Mutating an antibody Fv against a bacterial NusB/RsmB/TIM44 domain-containing protein

Target, NusB/RsmB/TIM44 domain-containing protein (residues unprefixed): MLPIKKFKDALLEMYEAEARGEMKILMNSENELIKTFLENREKIDKLISETLGRKLDSIIPIEKCIIRISLSALILGEKLEDVIRSTKRLSQLYCSTNSHKFLIASILKIKEKIENP

Starting Fv (heavy chain H:, light chain L:, each numbered sequentially): VH: EVQLQESGPSLVKPSQTLSLTCSVTGDSINNQAWSWIRKFPGNKLEYMGYIYSPEDTEYHPSLKSRISITRDTSKNQHYLQLSSVTTEDTATYYCANQPLQYWGEGTLVTVSA VL: DIVLTQSPATLSVTPGDSVSLSCRASQSVSFLLHWYQQKSHESPRLLIKYASTLESGIPSRFSGSGSGTDFTLSINSVETEDFGMYFCQQMRSDPWTFGGGTKLEIK

A model of the two together, with the target as the first chain:
């Protein structure tokens, strides 16, 4: 199970890249969640937008980054229950009230779509 | 509406343990992270630490050996314990949610012989 | 620890003036910087989150800008209820820290 520090560090790196509009700064990251995201960026972002039925630009930036990191953890082989726990923890630290409900529902919906295409 | 209220003693003697309660209404404490912040004389603010689900805590390094933040979900309360207090711990203590959107009213705690 | 240095320490103004308060971080905090107001005998009040996002219910005369190490809180046409202390706070790196504050006072 990946430690919460790994998730926090990945989130803050990705949020900086997102806020600056410079995703290329992530290419030098040593964080395996960031590396996994970059290797699967097109697939992850497409799954998010299609499953949620919204443009990526319409998702609150910090929430979008959490979804990306959580999906990367699933791709990396982390158990769903551990990813959900980490997603809730990130939401509690960085998001407004009730964001965890949206984030957890989104991850579950995307996971189900991956497993039942 | 989320509301927070600190309670506990206003006077504590040196070497004792300071114990404070934050009572939360309007949401379950399981849904958010909860923080303790203190304001020293002279308007200096210090982020003491926070607790989030399930029982994870992060503490300011200078306090780590003497601080404990806990919660009781059945009472919807968070608790601060700060052991071995000195007069330098005299401050107004606040509880707040994360990211500090809702704050309690604050409680002044004086550490004095 | 990331040190946040606020300047000036005290700013004396007349109602109607426009002002800018500075917060400088000892290392980059990206956009993870918040601004708070605290009036006498009150709890801190969140004004600006994530450097520039105005919190709900805060008057539009308040605005925030900056990223990385240099941040500004601006108040356009100061009103009498605006006098008090202003603090910045970073949440990029543990421990999360506050700036030393700027006192906005009547001239």
């Amino acid at each position: 199970m990946l430690p919460i520090k790994k998730f926090k560090d990945a989130l803050l790196e990705m949020y900086e890249a997102e806020a600056r509009g410079e995703m290329k700064i992530l290419m030098n990251s040593e964080n395996e969640l960031i590396k996994t995201f970059l290797e699967n960026r097109e697939k992850i972002d497409k799954l998010i937008s299609e499953t949620l039925g919204r443009k990526l630009d319409s998702i609150i930036p910090i929430e979008k980054c959490i979804i990306r990191i959580s999906l990367s953890a699933l791709i990396l082989g982390e158990k769903l229950e551990d990813v959900i726990r980490s997603t809730k923890r990130l939401s509690q630290l960085y998001c407004s009230t009730n964001s965890h409900k949206f984030l957890i529902a989104s991850i579950l919906k995307i996971k189900e779509k991956i497993e039942n295409p | 509406e989320v509301q927070l209220q600190e309670s506990g003693p206003s006077l504590v003697k040196p070497s004792q343990t300071l114990s404070l309660t934050c009572s939360v209404t309007g949401d379950s404490i399981n849904n958010q992270a909860w923080s303790w912040i203190r304001k020293f004389p002279g308007n200096k603010l210090e982020y003491m630490g926070y607790i989030y689900s399930p029982e994870d805590t992060e503490y300011h390094p200078s306090l780590k050996s003497r601080i404990s933040i806990t919660r009781d979900t059945s009472k919807n309360q968070h608790y601060l314990q700060l052991s071995s207090v000195t007069t330098e711990d005299t401050a107004t203590y606040y509880c707040a949610n994360q990211p500090l959107q809702y704050w309690g009213e604050g409680t002044l705690v004086t550490v004095s012989a | 620890d990331i040190v946040l240095t606020q300047s000036p320490a005290t700013l004396s103004v007349t109602p109607g003036d426009s002002v800018s308060l500075s917060c400088r971080a000892s290392q980059s905090v990206s956009f993870l910087l918040h601004w708070y107001q605290q009036k006498s005998h009150e709890s801190p009040r969140l004004l600006i989150k994530y450097a520039s996002t105005l919190e709900s219910g805060i008057p539009s005369r308040f605005s925030g800008s900056g990223s990385g190490t240099d941040f500004t809180l601006s108040i356009n046409s100061v009103e009498t209820e605006d006098f008090g202390m202003y603090f910045c706070q970073q949440m990029r790196s543990d421990p999360w820290t506050f700036g030393g504050g700027t006192k906005l006072e009547i001239k």

All structures and effects were computed predictions, not experimental measurements.

The first candidate was H:A33D/L:S30T. H:A33 lay against Q92, and L:S30 against E16. By the model, the pair was far less likely to bind than the starting baseline. No reliable pose emerged. Burying a carboxylate in an alanine's space may have been costly, though neither mutation was tested alone.

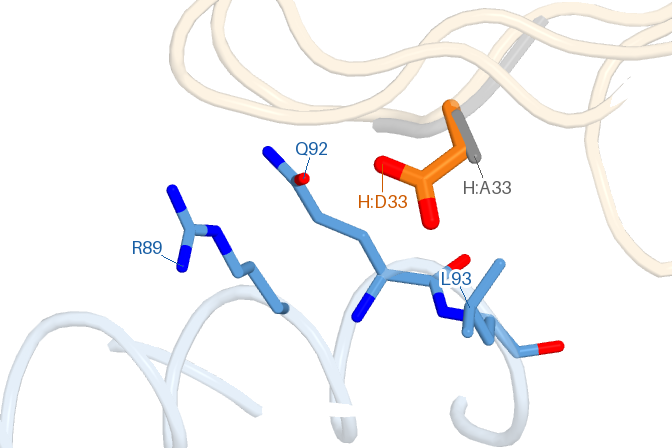
H:A33D overlaid on the earlier pose near R89, Q92 and L93, with the old side chain gray, the new one orange and target residues blue. Dashes in these pictures mark polar contacts in a single prediction; some don't hold up in repeat predictions, and the text doesn't count them.

L:L32F changed a CDR-L1 leucine that touched L12 and Y15. Predicted binding became far more likely, and this candidate became the baseline. The phenylalanine kept both partners, and neighboring L:F31 reached E16. A broad, nonpolar ring probably covered this hydrophobic patch more fully.

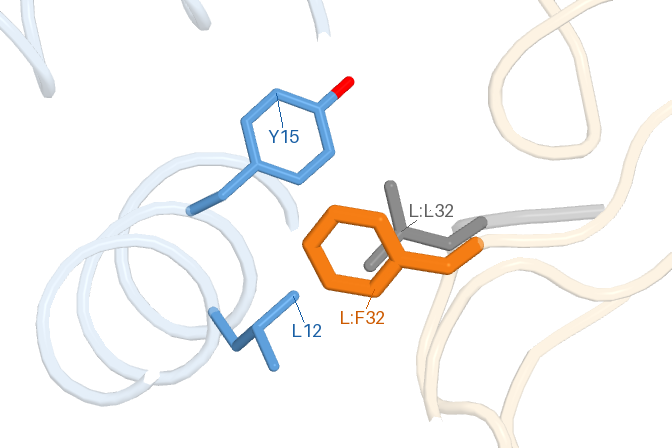
L:L32F beside L12 and Y15.

L:S30Y/L:Y50W replaced the serine at E16 and a tyrosine that rested on Y15 while hydrogen-bonding to the Y94 backbone. The model judged it much less likely to bind. L:Y30 still touched E16 and L:W50 touched Y15, but the backbone bond was gone. Losing the hydroxyl at L:50 was a plausible cause, as was the added bulk.

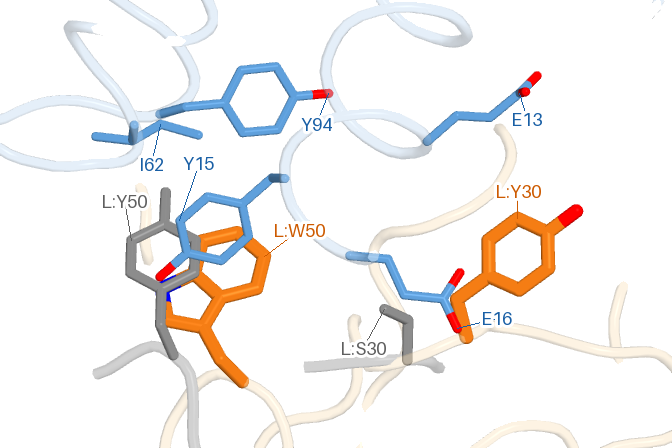
L:S30Y/L:Y50W with Y15, E16 and Y94.

In H:Y50F/H:S53R, the original tyrosine contacted L93, and the serine made backbone hydrogen bonds with R89 and Q92. This candidate came out less likely to bind in the model. H:F50 retained L93, but H:R53 sat near R85 and R89 without those bonds, and H:N30 lost its bond to Q92. Repulsion among the arginines probably contributed.

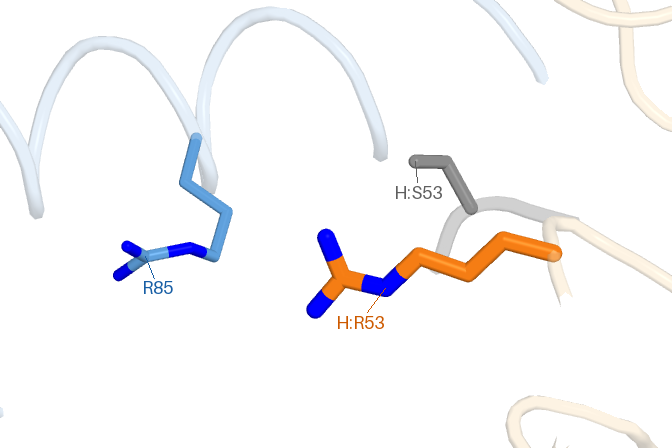
H:S53R near R85, with the old binder overlaid on the new pose.

L:S30K/L:Y50D put charges in place of the serine beside E16 and the tyrosine that engaged Y15 and Y94. The modelled likelihood of binding fell sharply. L:K30 formed a salt bridge with E16, and L:D50 hydrogen-bonded to Y15. These apparently could not make up for losing the ring contact and the Y94 backbone bond.

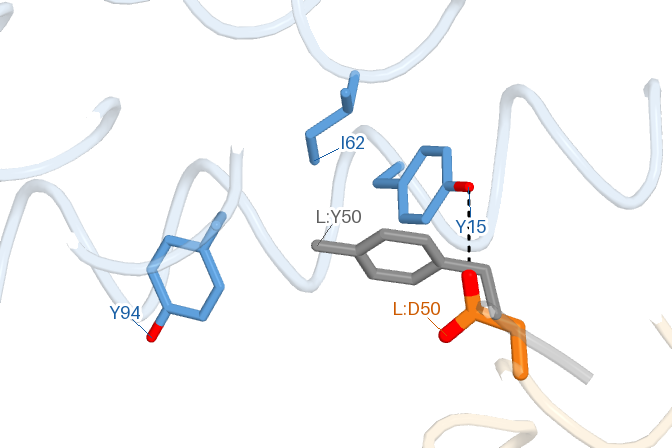
L:Y50D among Y15, I62 and Y94.

L:S30R changed only the serine touching E16. By the model, it was less likely to bind, even though the arginine formed a salt bridge with E16 and reached L12. The contacts did not explain this. An exposed ion pair may simply not repay the cost of desolvating and immobilizing a long side chain.

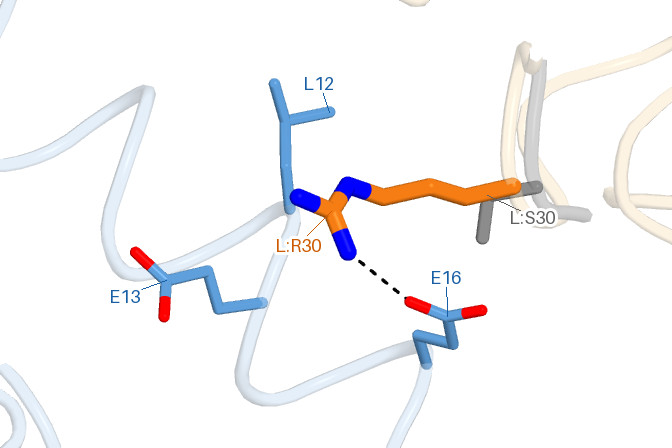
L:S30R near L12, E13 and E16.

H:N30R replaced a CDR-H1 asparagine with a backbone hydrogen bond to Q92. The candidate was predicted to be about as likely to bind, and the baseline stayed. Arginine kept the bond and added nothing, suggesting that the side chain mattered little here.

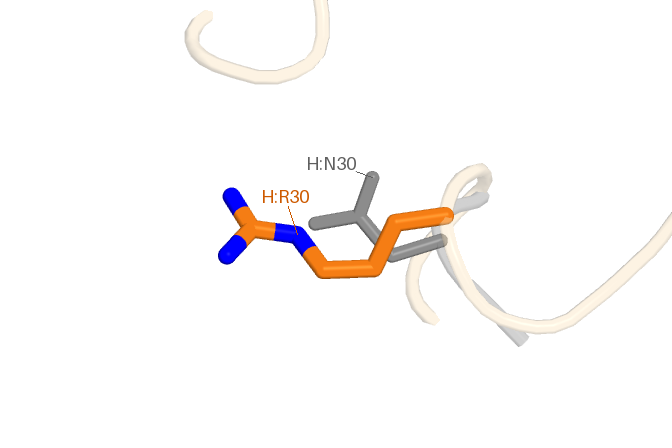
H:N30R, with no target residue close enough to draw.

L:F32Y added a hydroxyl to the ring lying on L12 and Y15. The model rated binding far less likely. The tyrosine kept both contacts and hydrogen-bonded to the backbone of L12 and E16, but L:Y50 came off Y15 and H:N31 off H100. Accommodating a polar group against this helix probably disturbed the surrounding fit.

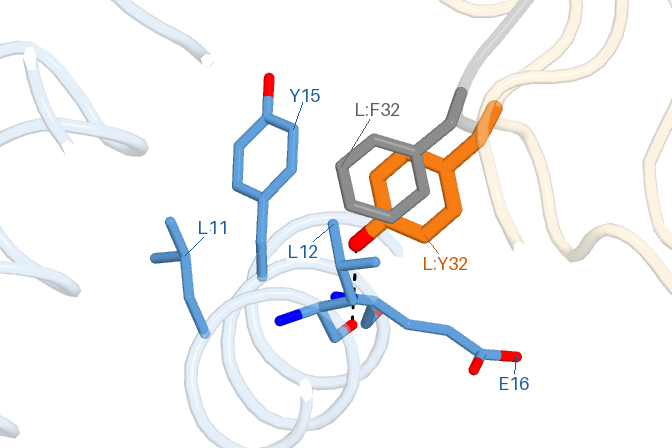
L:F32Y with L11, L12, Y15 and E16.

H:Y52T/L:F31P removed two aromatic rings, the first touching R89 and L93, the second spanning Y15, E16, A19 and R20. This pair was more likely to bind, by the model, and became the baseline. H:T52 kept L93, L:P31 kept all but R20, and H:P54 gained R85. Threonine may have let CDR-H2 approach more closely, or proline may have stiffened CDR-L1; their shares could not be separated.

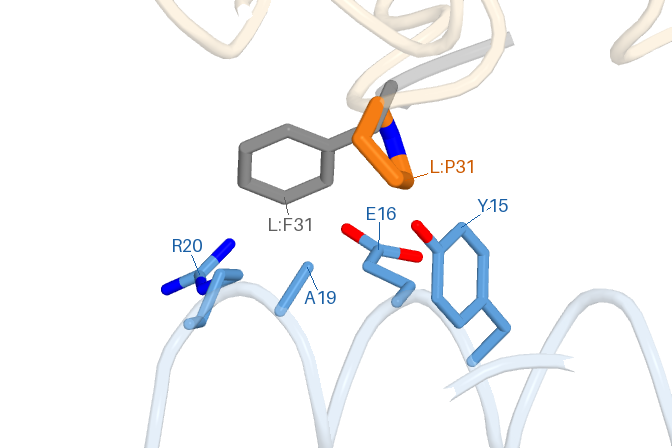
L:F31P beside Y15, E16, A19 and R20.

H:Q98G/L:M91V shortened the CDR-H3 glutamine at L93 and the CDR-L3 methionine at Y94. The model found binding more likely, so both mutations were carried forward. The new residues only grazed the target, but H:T52 now touched R89, and H:P54 and H:E55 made backbone hydrogen bonds with it. Although the H:N30 bond to Q92 and the H:Q32 contact with T97 were lost, less central bulk seemed to let CDR-H2 settle better.

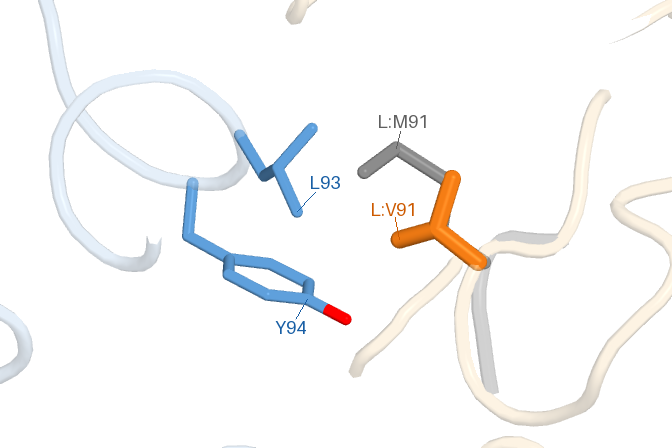
L:M91V near L93 and Y94.

H:A33V enlarged the alanine against Q92. It proved less likely to bind in the model. Valine still touched Q92, and H:D56 gained a salt bridge with R89, but H:T52 lost L93, H:S53 its bond to Q92, and H:P54 its contact with R85. The branched side chain probably nudged CDR-H2 out of place.

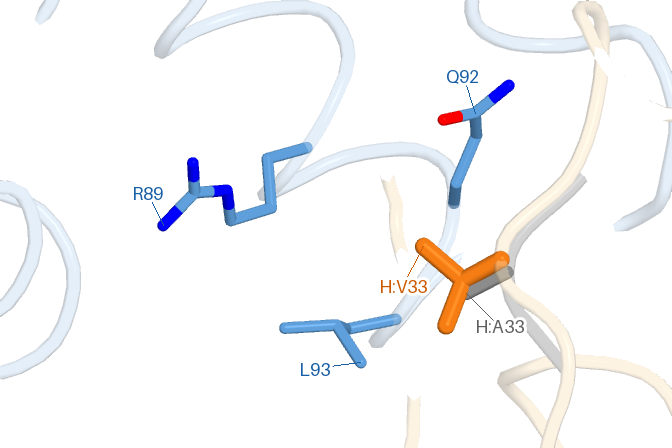
H:A33V with R89, Q92 and L93.

L:V91L/L:D94Q changed a valine that skimmed L12 and Y94 and an aspartate salt-bridged to K8. The predicted likelihood of binding was essentially unchanged, and the baseline was kept. Leucine contacted Y94, while glutamine found no lasting partner. H:D56 took over the bridge to K8, perhaps compensating.

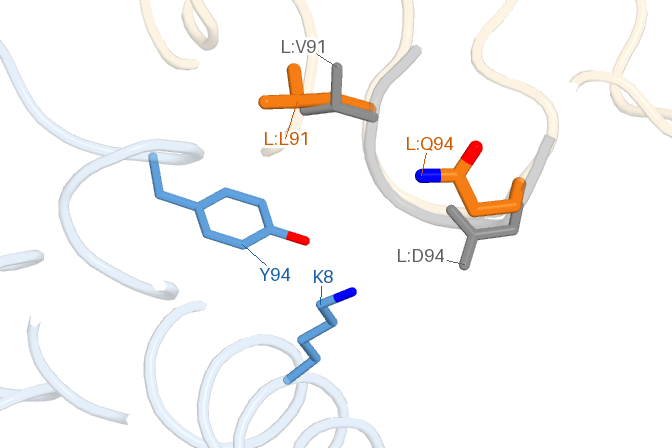
L:V91L/L:D94Q with K8 and Y94.

H:Q101E gave a negative charge to a residue hydrogen-bonded to T97. By the model, binding was neither more nor less likely, and the mutation was not adopted. Glutamate kept that bond, added one to the T97 backbone and touched S96. Either polar side chain seemed to suit this loop.

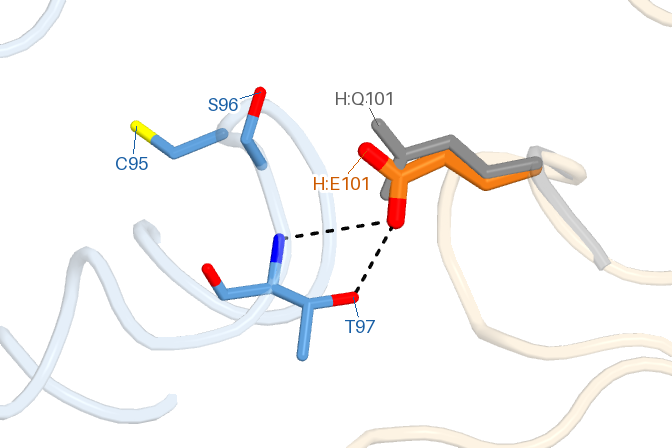
H:Q101E beside C95, S96 and T97.

H:A33V/H:G98Y added bulk at the alanine on Q92 and at the glycine just within reach of Q92 and L93. Binding was predicted to be far less likely, and the complex could not be placed with confidence. Since valine alone had been less damaging, the tyrosine probably added crowding at the center.

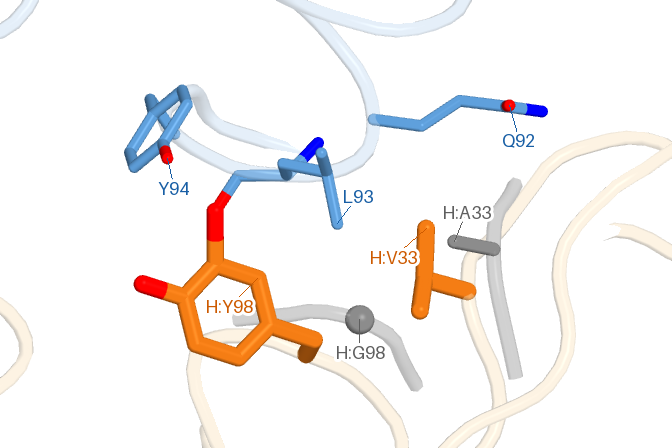
H:A33V/H:G98Y with Q92, L93 and Y94.

H:Y50F/H:Q101G took the hydroxyl from the tyrosine on L93 and removed the side chain bonded to T97. The model considered the result less likely to bind. H:F50 stayed on L93, but H:G101 held no stable contact, and the backbone bonds from H:P54 and H:E55 to R89 disappeared despite new salt bridges elsewhere. The missing T97 bond may have mattered, but so may the hydroxyl, since both candidates with H:Y50F fared worse.

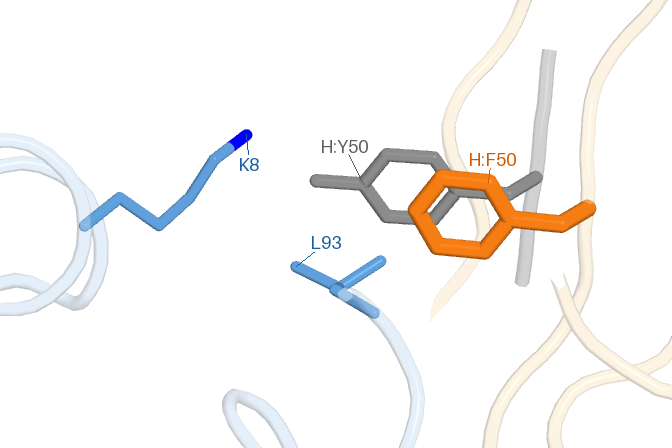
H:Y50F near K8 and L93.

H:N30S/H:S53K altered two residues with backbone hydrogen bonds, to K88 and Q92 respectively in this baseline. Modelled binding became less likely. Both bonds were lost, H:K53 lay near R85, and H:T52 and H:P54 shed contacts. As with arginine at H:53, a positive charge facing this basic helix was the likely problem.

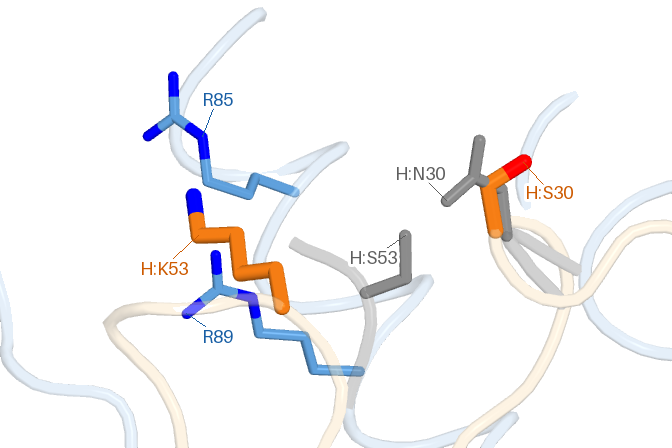
H:N30S/H:S53K near R85 and R89, with the old binder overlaid on the new pose.

H:N97K/L:R92L replaced an asparagine that brushed T97 and an arginine lying against L12. This candidate was much less likely to bind, by the model. Lysine hydrogen-bonded to T97 and leucine kept L12, but H:N30 lost K88 and H:T52 lost R89 and L93. The heavy chain apparently shifted, though the contacts did not show which mutation was responsible.

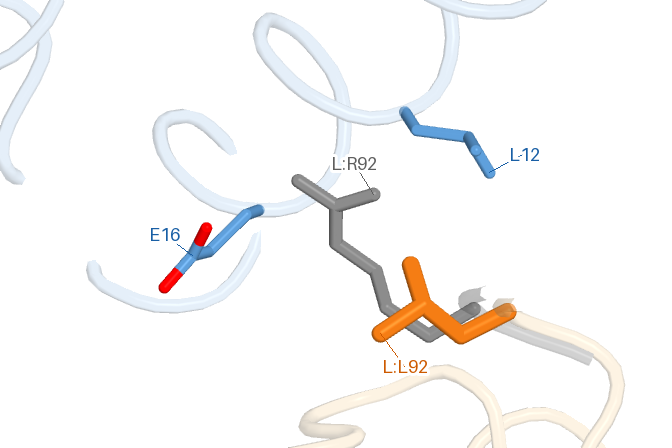
L:R92L with L12 and E16.

H:T52Y/L:F32L restored the starting residues in place of the threonine on R89 and L93 and the phenylalanine on L12 and Y15. The model put binding as far less likely. H:Y52 touched I4 and R89 but left L93, and H:S53 and H:P54 lost their backbone bonds. L:L32 kept its partners, presumably covering them less well. Both reversions may have contributed.

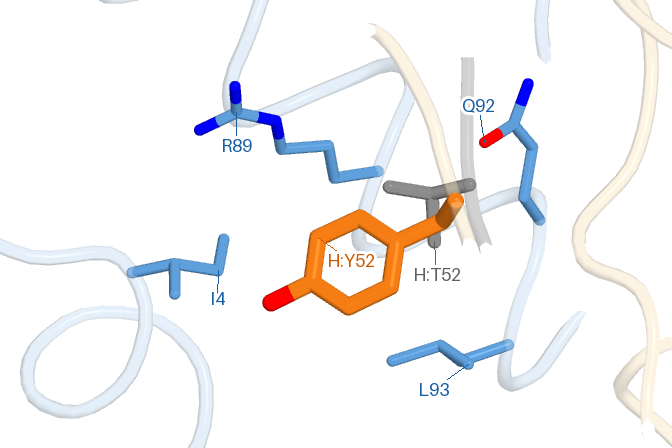
H:T52Y among I4, R89, Q92 and L93.

The best design carried H:Y52T/H:Q98G/L:F31P/L:L32F/L:M91V. It had a confidently predicted interface and was far more likely to bind than the start, by the model.

Final sequence: VH: EVQLQESGPSLVKPSQTLSLTCSVTGDSINNQAWSWIRKFPGNKLEYMGYITSPEDTEYHPSLKSRISITRDTSKNQHYLQLSSVTTEDTATYYCANGPLQYWGEGTLVTVSA VL: DIVLTQSPATLSVTPGDSVSLSCRASQSVSPFLHWYQQKSHESPRLLIKYASTLESGIPSRFSGSGSGTDFTLSINSVETEDFGMYFCQQVRSDPWTFGGGTKLEIK

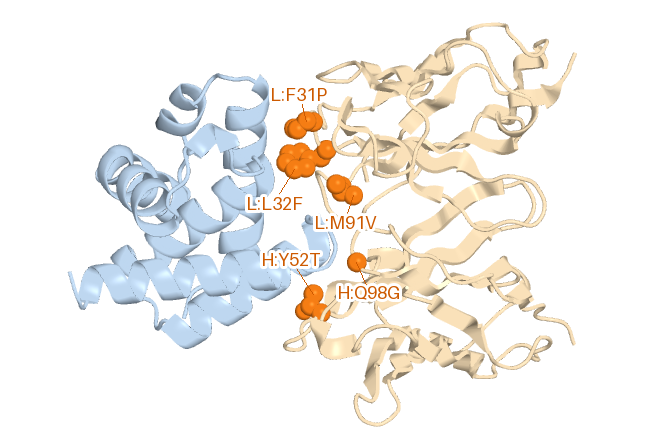
The final complex, with the target pale blue, the binder pale orange and side chains that differ from the start as orange spheres.

On the light chain, the predictions favored nonpolar cover for L12 and Y15, with phenylalanine at L:32 over leucine or tyrosine, the clearest isolated gain. They also favored keeping L:Y50, which touched Y15 and bonded to the Y94 backbone. L:W96 lay on L93 and Y94, and an acidic residue met K8, though that partner did not have to be L:D94.

On the heavy chain, the predictions favored small side chains that let CDR-H2 lie along R85, R89, Q92 and L93: alanine at H:33, threonine at H:52, serine at H:53 and glycine at H:98. H:Y50 covered L93, and glutamine or glutamate at H:101 bonded to T97. Support for H:T52, H:G98, L:P31 and L:V91 came only from paired mutations, and leucine also appeared tolerable at L:91.

The changes to avoid, by the model, were bulk at H:33 or H:98, positive charge at H:53, a hydroxyl on the L:32 ring and long side chains at L:30. A new salt bridge or hydrogen bond did not in itself make predicted binding more likely.